A tyrosine, able both to pack and to hydrogen-bond, projects from a helix beside a β-strand in the target, an ArsR family transcriptional regulator from Pseudomonadota. Helix and strand together form the site for an 85-residue minibinder.

Target sequence: MLTSRDLAILNIMQLDSDTPLAELGEAVHLSPSACSRRLTQLRDAGYIKGNVAVLDRLKLGLPTTIFVMIGTSQHTDEWTEKFHAALAEIPEIVDAYRLTGNVDYILKIVLPAVEDYDRVYKTLIRKVDMTRVSAYISMETVKSSQTLPLVAIKTKGDR

Starting binder: MKHIVENTLVINVSKSNSVERIISLVKGFLSSSVFKDVDLSILYNMDKPGKLIVEKEGQILIIEYYQDKEGNKHVRVKIIFEYEN

In silico complex, binder last:
């Protein structure tokens, strides 16, 4: 069960996981040793899945983001397995979601340039049967969040 | 097995985006296709709705374009072909 203090700890950690224990403790009104123990408990419970660097795609030369909407006439387990396997083999595809509605899937693809999209597209159609593929080039990133909205979580009282 | 495949680029951008910008995006999309050298200068005339259809090597390119009342530029680029996998 998460308390309001637990959510405060998680919020600080998701913004900067390098926050020193003393600073964390001051923010959530715990001693550094109590923070360390509670943080270990939260990690052991699986609320914190790991630590990673957040990279700047523009500085790294990956400015192109393309959203791809996929329609397929196939909905078999066999097709789904091939599709998931294909996605796993293509690192340019950074997100994929199955949708409710006329479009079956949406992919997020990150590339050095629009010219690189055709290679990814051809790799996909070689591996799986797809009927309709529509590409939408991201013209501007308006919001991109690395954090979860912990304010939306209902808690039991602080204890 | 052979099946018909459609590869579509959809553009809907504000009037502040130049036609040159749109042509650049479309050229990128077409760059590895049989249509890489298609003349896109017709897009400078999108104040009037239009459609370009080109058939080459058994593939069909369809480019539909127009500007709406707010001046937003709309371009849809579709390549239709048979693929066997």
């Amino acid at each position: 069960m998460l308390t309001s203090r637990d959510l405060a700890i998680l919020n600080i950690m998701q913004l900067d996981s390098d926050t020193p224990l003393a600073e964390l403790g001051e923010a959530v009104h715990l001693s550094p040793s109590a923070c360390s123990r509670r943080l270990t408990q939260l990690r052991d419970a699986g609320y914190i899945k790991g630590n990673v660097a957040v990279l700047d795609r523009l500085k790294l030369g990956l400015p192109t983001t393309i959203f791809v909407m996929i329609g397929t006439s196939q909905h078999t387990d066999e097709w789904t397995e091939k599709f998931h396997a294909a996605l796993a083999e293509i690192p340019e595809i950074v997100d994929a979601y199955r949708l409710t509605g006329n479009v079956d899937y949406i992919l997020k693809i990150v590339l050095p340039a629009v010219e690189d999209y055709d290679r990814v597209y051809k790799t996909l159609i070689r591996k799986v049967d797809m009927t309709r593929v529509s590409a939408y080039i991201s013209m501007e990133t308006v919001k991109s969040s690395q954090t979860l909205p912990l304010v939306a979580i209902k808690t039991k009282g602080d204890r | 097995m052979k099946h018909i495949v459609e590869n579509t680029l959809v553009i809907n951008v504000s009037k502040s985006n130049s036609v040159e910008r749109i042509i650049s995006l479309v050229k990128g999309f077409l760059s590895s296709s049989v249509f890489k050298d298609v003349d896109l200068s017709i897009l400078y005339n999108m104040d009037k709705p239009g459609k370009l259809i080109v058939e080459k090597e058994g593939q069909i390119l369809i480019i539909e374009y127009y500007q709406d009342k707010e001046g937003n530029k709309h371009v849809r680029v579709k390549i239709i072909f048979e693929y066997e996998n």

The binder's first strand pairs with target residues Thr131 to Ala135, its first helix covers target Tyr117, Ile137 and Met139, and its fourth strand meets that tyrosine, Tyr121, and nearby Ile125. Residues numbered above 100 are always the target's, and substitutions are always the binder's. All structures and changes in binding here come from computation, not experiment. Each variant is made from, and compared with, the best design so far, the incumbent.

## Variant 1: aromatics at 8 and 9

Thr8Phe/Leu9Trp lowers predicted affinity. In the incumbent, Thr8 pairs with the backbone of Val133 and Ala135, while Leu9 rests against Ala135 and Ile137. The variant cannot be placed reliably, so crowding by the rings is only a plausible explanation.

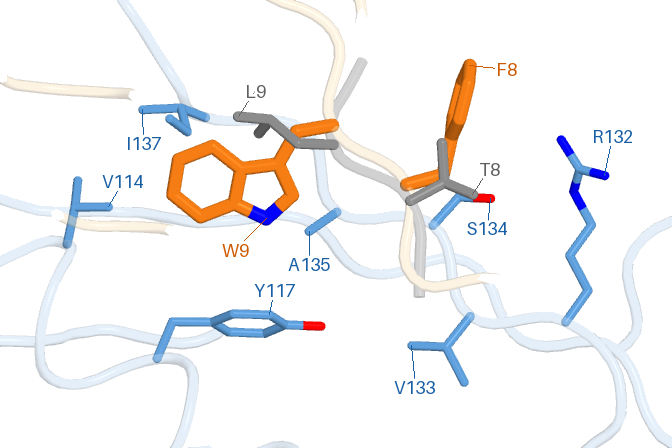
Thr8Phe/Leu9Trp, with old side chains gray, new ones orange, and target residues including Val133, Ala135 and Ile137 blue. Throughout, dashed lines are the polar contacts of just the one model drawn; some don't hold up in repeat predictions, and the text doesn't count them.

## Variant 2: charges at 13 and 32

The predicted effect of Val13Lys/Ser32Asp is negative, and the resulting pose is uncertain. Val13 originally touches Met139; Ser32 lies against Asp118, its backbone bonded to Lys122. Lysine may suit the nonpolar contact poorly, or aspartate may repel Asp118.

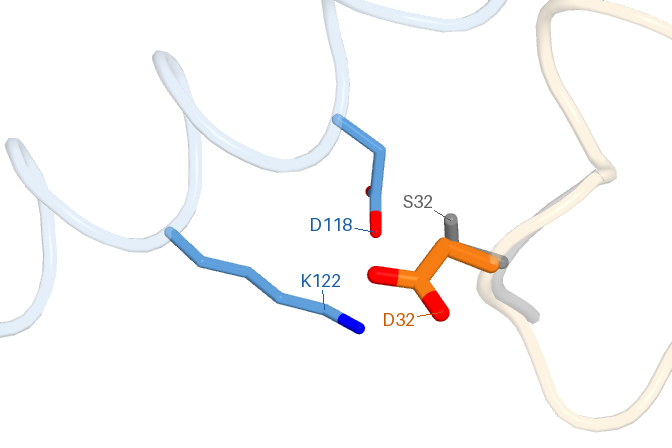
Ser32Asp beside target Asp118 and Lys122.

## Variant 3: positions 8, 10 and 25

Thr8Gly/Val10Gln/Leu25Thr is expected to hurt. No dependable structure emerges, but glycine could loosen the pairing strand, and polar replacements could weaken the packing of Val10 on Tyr136 and of Leu25 on Ile137 and Met139.

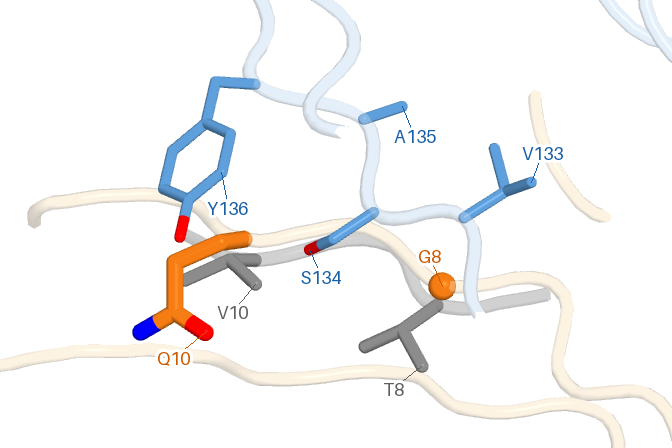
Thr8Gly/Val10Gln along target Val133 to Tyr136.

## Variant 4: glutamate at 81

Predicted affinity is higher with Phe81Glu, which becomes the incumbent. Phenylalanine packs against Tyr121 and Ile125, whereas glutamate hydrogen-bonds to Tyr121. A polar partner for the tyrosine hydroxyl apparently outweighs the lost packing, which includes binder Thr8's contact with Ser134.

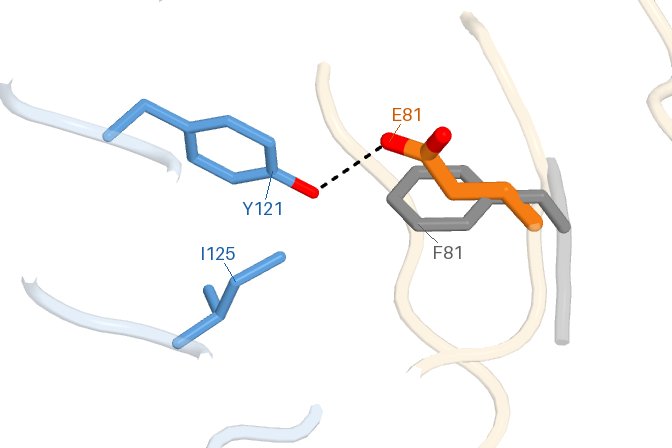
Phe81Glu with target Tyr121 and Ile125.

## Variant 5: tyrosine at 7

Asn7Tyr has a strongly negative predicted effect. The compact asparagine sits against Tyr121, where another ring may not fit, although the lack of a trustworthy pose leaves this unconfirmed.

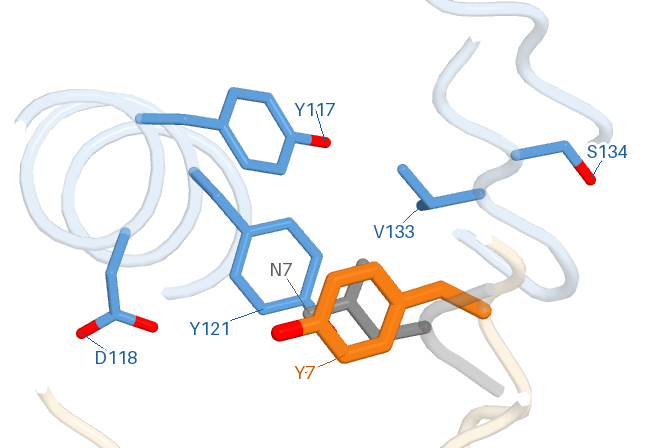
Asn7Tyr near target Tyr117, Tyr121 and Val133.

## Variant 6: valine at 83

Tyr83Val leaves predicted affinity about level, and the incumbent stands. Tyrosine spans Lys122, Ile125 and Arg126, while valine reaches only Ile125. The ring's wider coverage therefore seems dispensable.

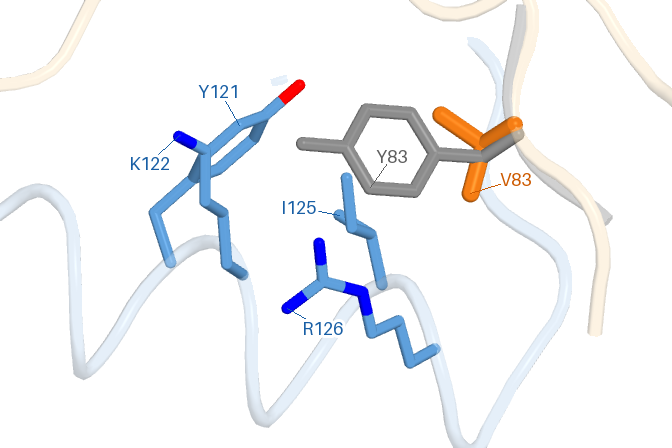
Tyr83Val facing target Lys122, Ile125 and Arg126.

## Variant 7: positions 1, 17 and 83

Met1Ser/Asn17Val/Tyr83Val is expected to help, and all three substitutions are carried forward. Ser1 grazes Asp129, where methionine has no steady contact; loop position 17 brushes Met139 with either side chain; Val83 again keeps only Ile125. Since Tyr83Val alone is neutral, the gain presumably involves the other substitutions, but these faint contacts do not explain it.

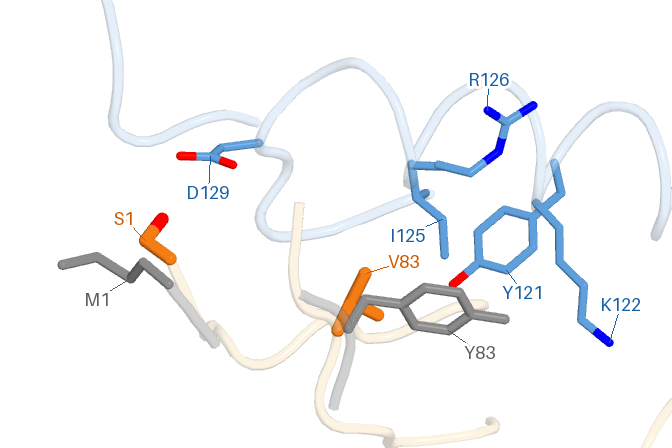
Met1Ser/Tyr83Val with target residues including Ile125, Arg126 and Asp129.

## Variant 8: positions 9, 25 and 83

With Leu9Gly/Leu25Ile/Val83Leu, predicted affinity is much lower. Positions 25 and 83 keep their partners, but Gly9 loses Ile137 and scarcely reaches Ala135, probably leaving a hydrophobic gap. Binder His3 also leaves Asp129, and Asn85 releases Ile125 and Arg126, so the damage may be distributed.

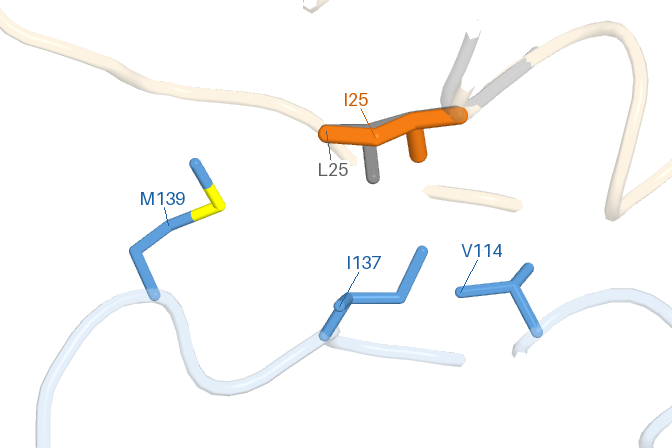
Leu25Ile among target Val114, Ile137 and Met139.

## Variant 9: positions 8 and 10

The predicted effect of Thr8Tyr/Val10Asn is roughly neutral, and neither is kept. Strand pairing persists, Tyr8 adds packing against Arg132 and Ser134, and Asn10 stays on Tyr136 while adding a hydrogen bond to the Ala135 backbone. The new contacts may merely repay the cost of shedding water from polar groups.

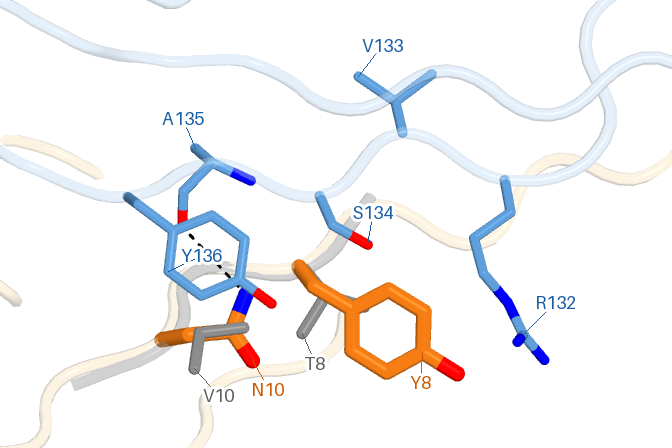
Thr8Tyr/Val10Asn opposite target Arg132 to Tyr136.

## Variant 10: positions 6, 13 and 29

Glu6Trp/Val13Ile/Phe29Val is expected to hurt badly. Trp6 preserves the backbone bonds to Thr131 and Val133, and Ile13 firms up a marginal contact with Met139. Val29, however, gives up phenylalanine's packing on Tyr117 and only skims Val114, Asp118 and Ile137. That loss is a likely contributor, though it is not isolated.

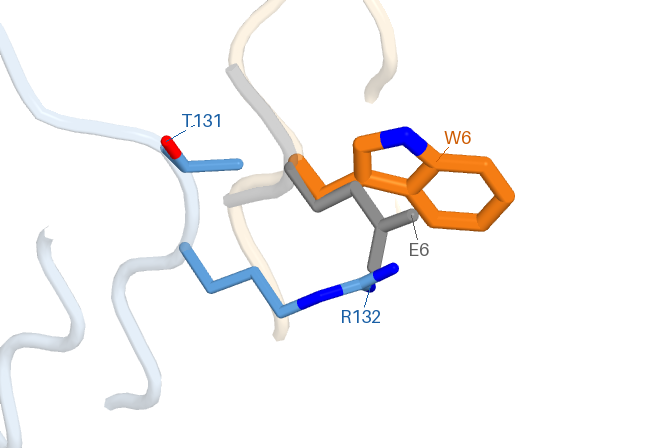
Glu6Trp beside target Thr131 and Arg132.

## Variant 11: methionine at 25

Leu25Met makes little difference to predicted affinity and is not retained. Both side chains cover Ile137 and Met139 from the binder's helix, suggesting some freedom in hydrophobic shape. Binder Val13 and Val17 settle onto Met139, while Asn85 loses Arg126.

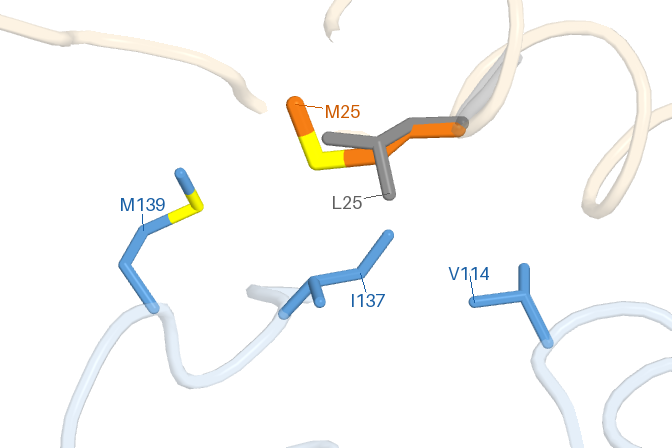
Leu25Met with target Val114, Ile137 and Met139.

## Variant 12: positions 6, 10 and 17

Predicted affinity falls sharply with Glu6Arg/Val10Trp/Val17Phe. The contacts offer no clear reason: strand pairing survives, Trp10 keeps Tyr136 and adds Ser134, and Phe17 engages Met139 more fully than valine. Repulsion between Arg6 and target Arg132 is one possibility, and strain from the large rings another.

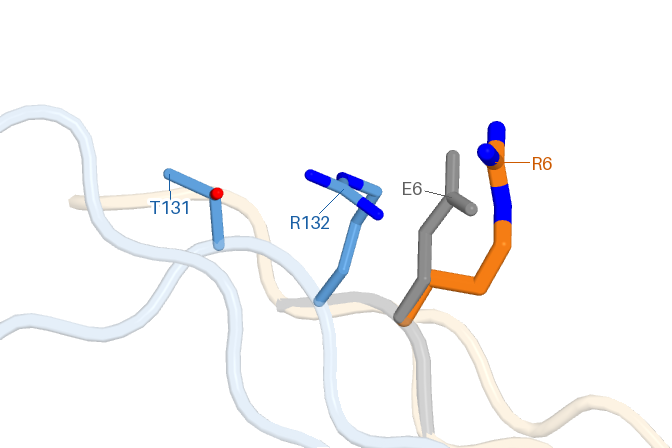
Glu6Arg next to target Thr131 and Arg132.

## Variant 13: positions 3, 5 and 28

For His3Gln/Val5Ile/Gly28Tyr, the predicted effect is strongly negative. Gln3 retains Asp129 and bonds to the Met130 backbone, while position 5 trades Tyr121 for Ile125. Tyr28 presses on Val114 and Glu115, which glycine hardly touches, and binder Ser31 loses Glu115. The ring may hold the helices apart.

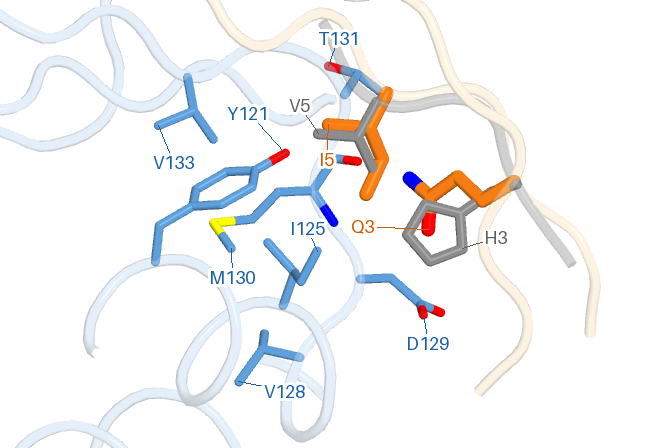
His3Gln/Val5Ile near target Tyr121, Ile125, Asp129 and Met130.

## Variant 14: phenylalanine at 28

Gly28Phe alone gives far lower predicted affinity. Like tyrosine, it lies against Val114 and Glu115 at the expense of the Ser31 contact. A ring here is thus enough for a large penalty, probably because glycine permits a close approach between the helices.

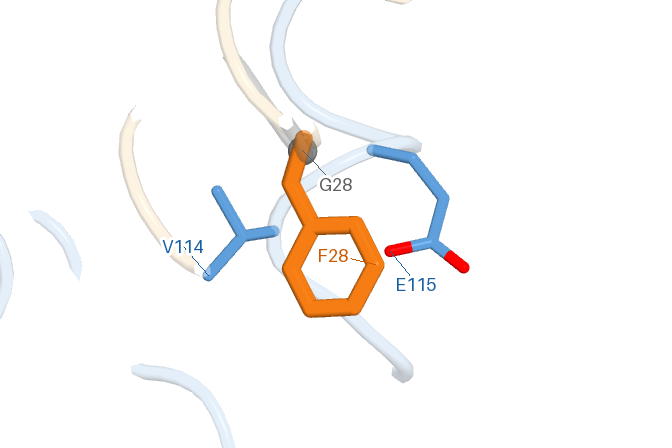
Gly28Phe facing target Val114 and Glu115.

## Variant 15: methionine at 29

Phe29Met is expected to hurt. Methionine keeps the contact with Tyr117 and also reaches Val114 and Ile137. A rigid aromatic face seemingly serves Tyr117 better than a flexible chain, consistent with the earlier variant carrying Val29.

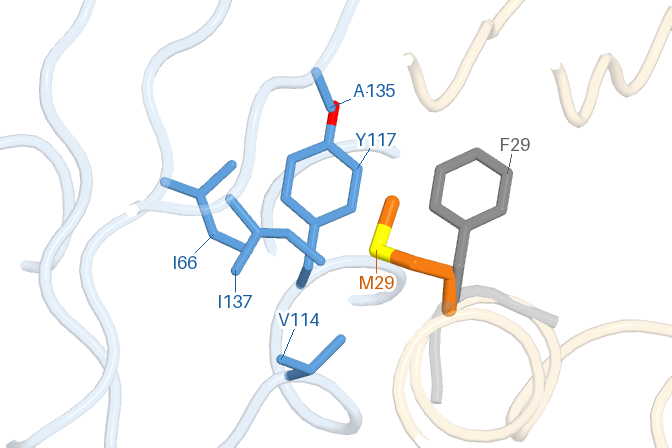
Phe29Met among target Val114, Tyr117 and Ile137.

## Variant 16: positions 25 and 32

Leu25Tyr/Ser32Gly has a positive predicted effect and becomes the incumbent. Tyr25 still covers Ile137 and Met139, and binder Val13 and Val17 close on Met139, as they also do in the neutral Leu25Met. Gly32 drops serine's contact with Asp118 and regains the starting design's backbone bond to Lys122. A broader side chain, a more pliable loop, or both could account for the gain.

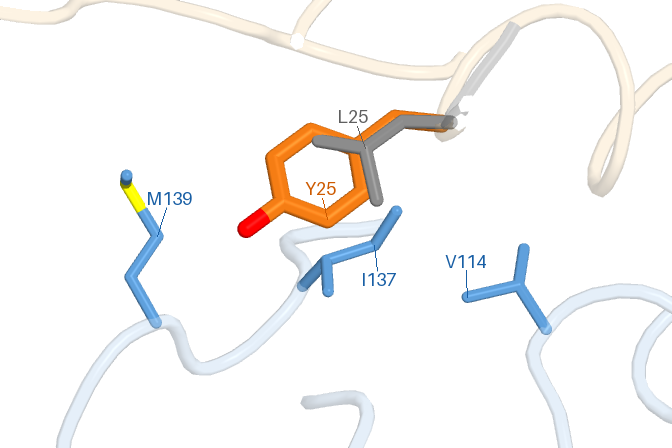
Leu25Tyr beside target Val114, Ile137 and Met139.

## Variant 17: positions 1 and 7

Predicted affinity is lower with Ser1Ala/Asn7Leu. Ala1 loses a faint contact with Asp129. Leu7 extends beyond Tyr121 to Ile125 and Val133, but binder Val5 loses Tyr121. Taken with Asn7Tyr, this suggests that position 7 prefers a small polar residue, though Ser1Ala may contribute.

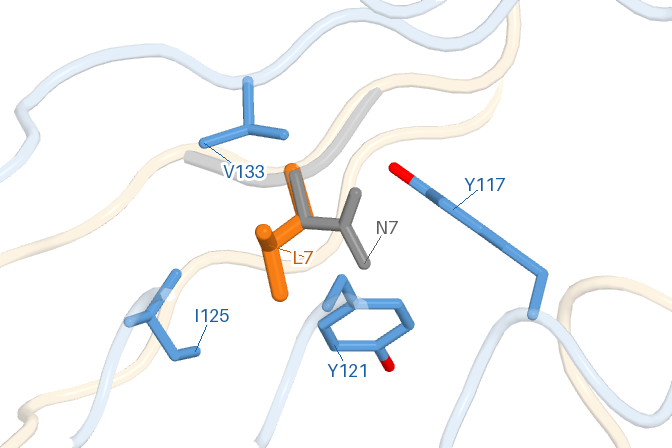
Asn7Leu with target Tyr117, Tyr121, Ile125 and Val133.

## What the site favors

The best design carries Met1Ser/Asn17Val/Leu25Tyr/Ser32Gly/Phe81Glu/Tyr83Val, and its predicted affinity is far higher than that of the start, with a confidently modelled interface.

Final binder: SKHIVENTLVINVSKSVSVERIISYVKGFLSGSVFKDVDLSILYNMDKPGKLIVEKEGQILIIEYYQDKEGNKHVRVKIIEEVEN

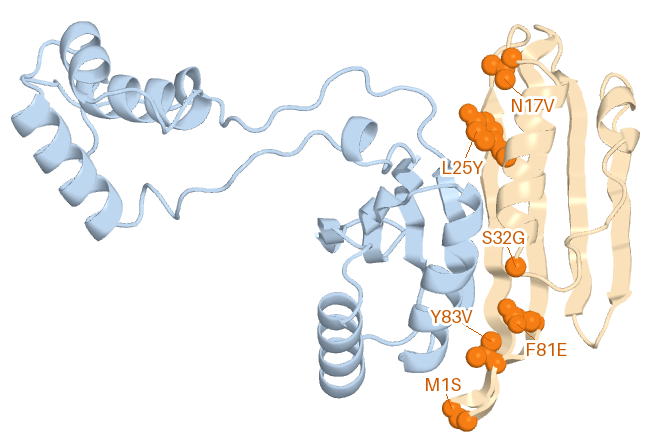
The final complex, with the target pale blue, the binder pale orange, and side chains that differ from the start as orange spheres.

The predictions favor a binder that pairs its backbone at positions 6, 8 and 10 with the target strand and covers the adjoining nonpolar surface. That means leucine at 9 against Ala135 and Ile137, phenylalanine at 29 against Tyr117, and a sizeable side chain at 25 over Ile137 and Met139, best as tyrosine together with Gly32. Around Tyr121 they favor polar partners, glutamate at 81 and asparagine at 7, while valine at 83 suffices for Ile125.

They disfavor rings at 7 and 28, loss of the ring at 29 and, on evidence from combined substitutions only, glycine in the pairing strand. Extra contacts alone are a poor guide, since several variants touch more of the target yet have lower predicted affinity.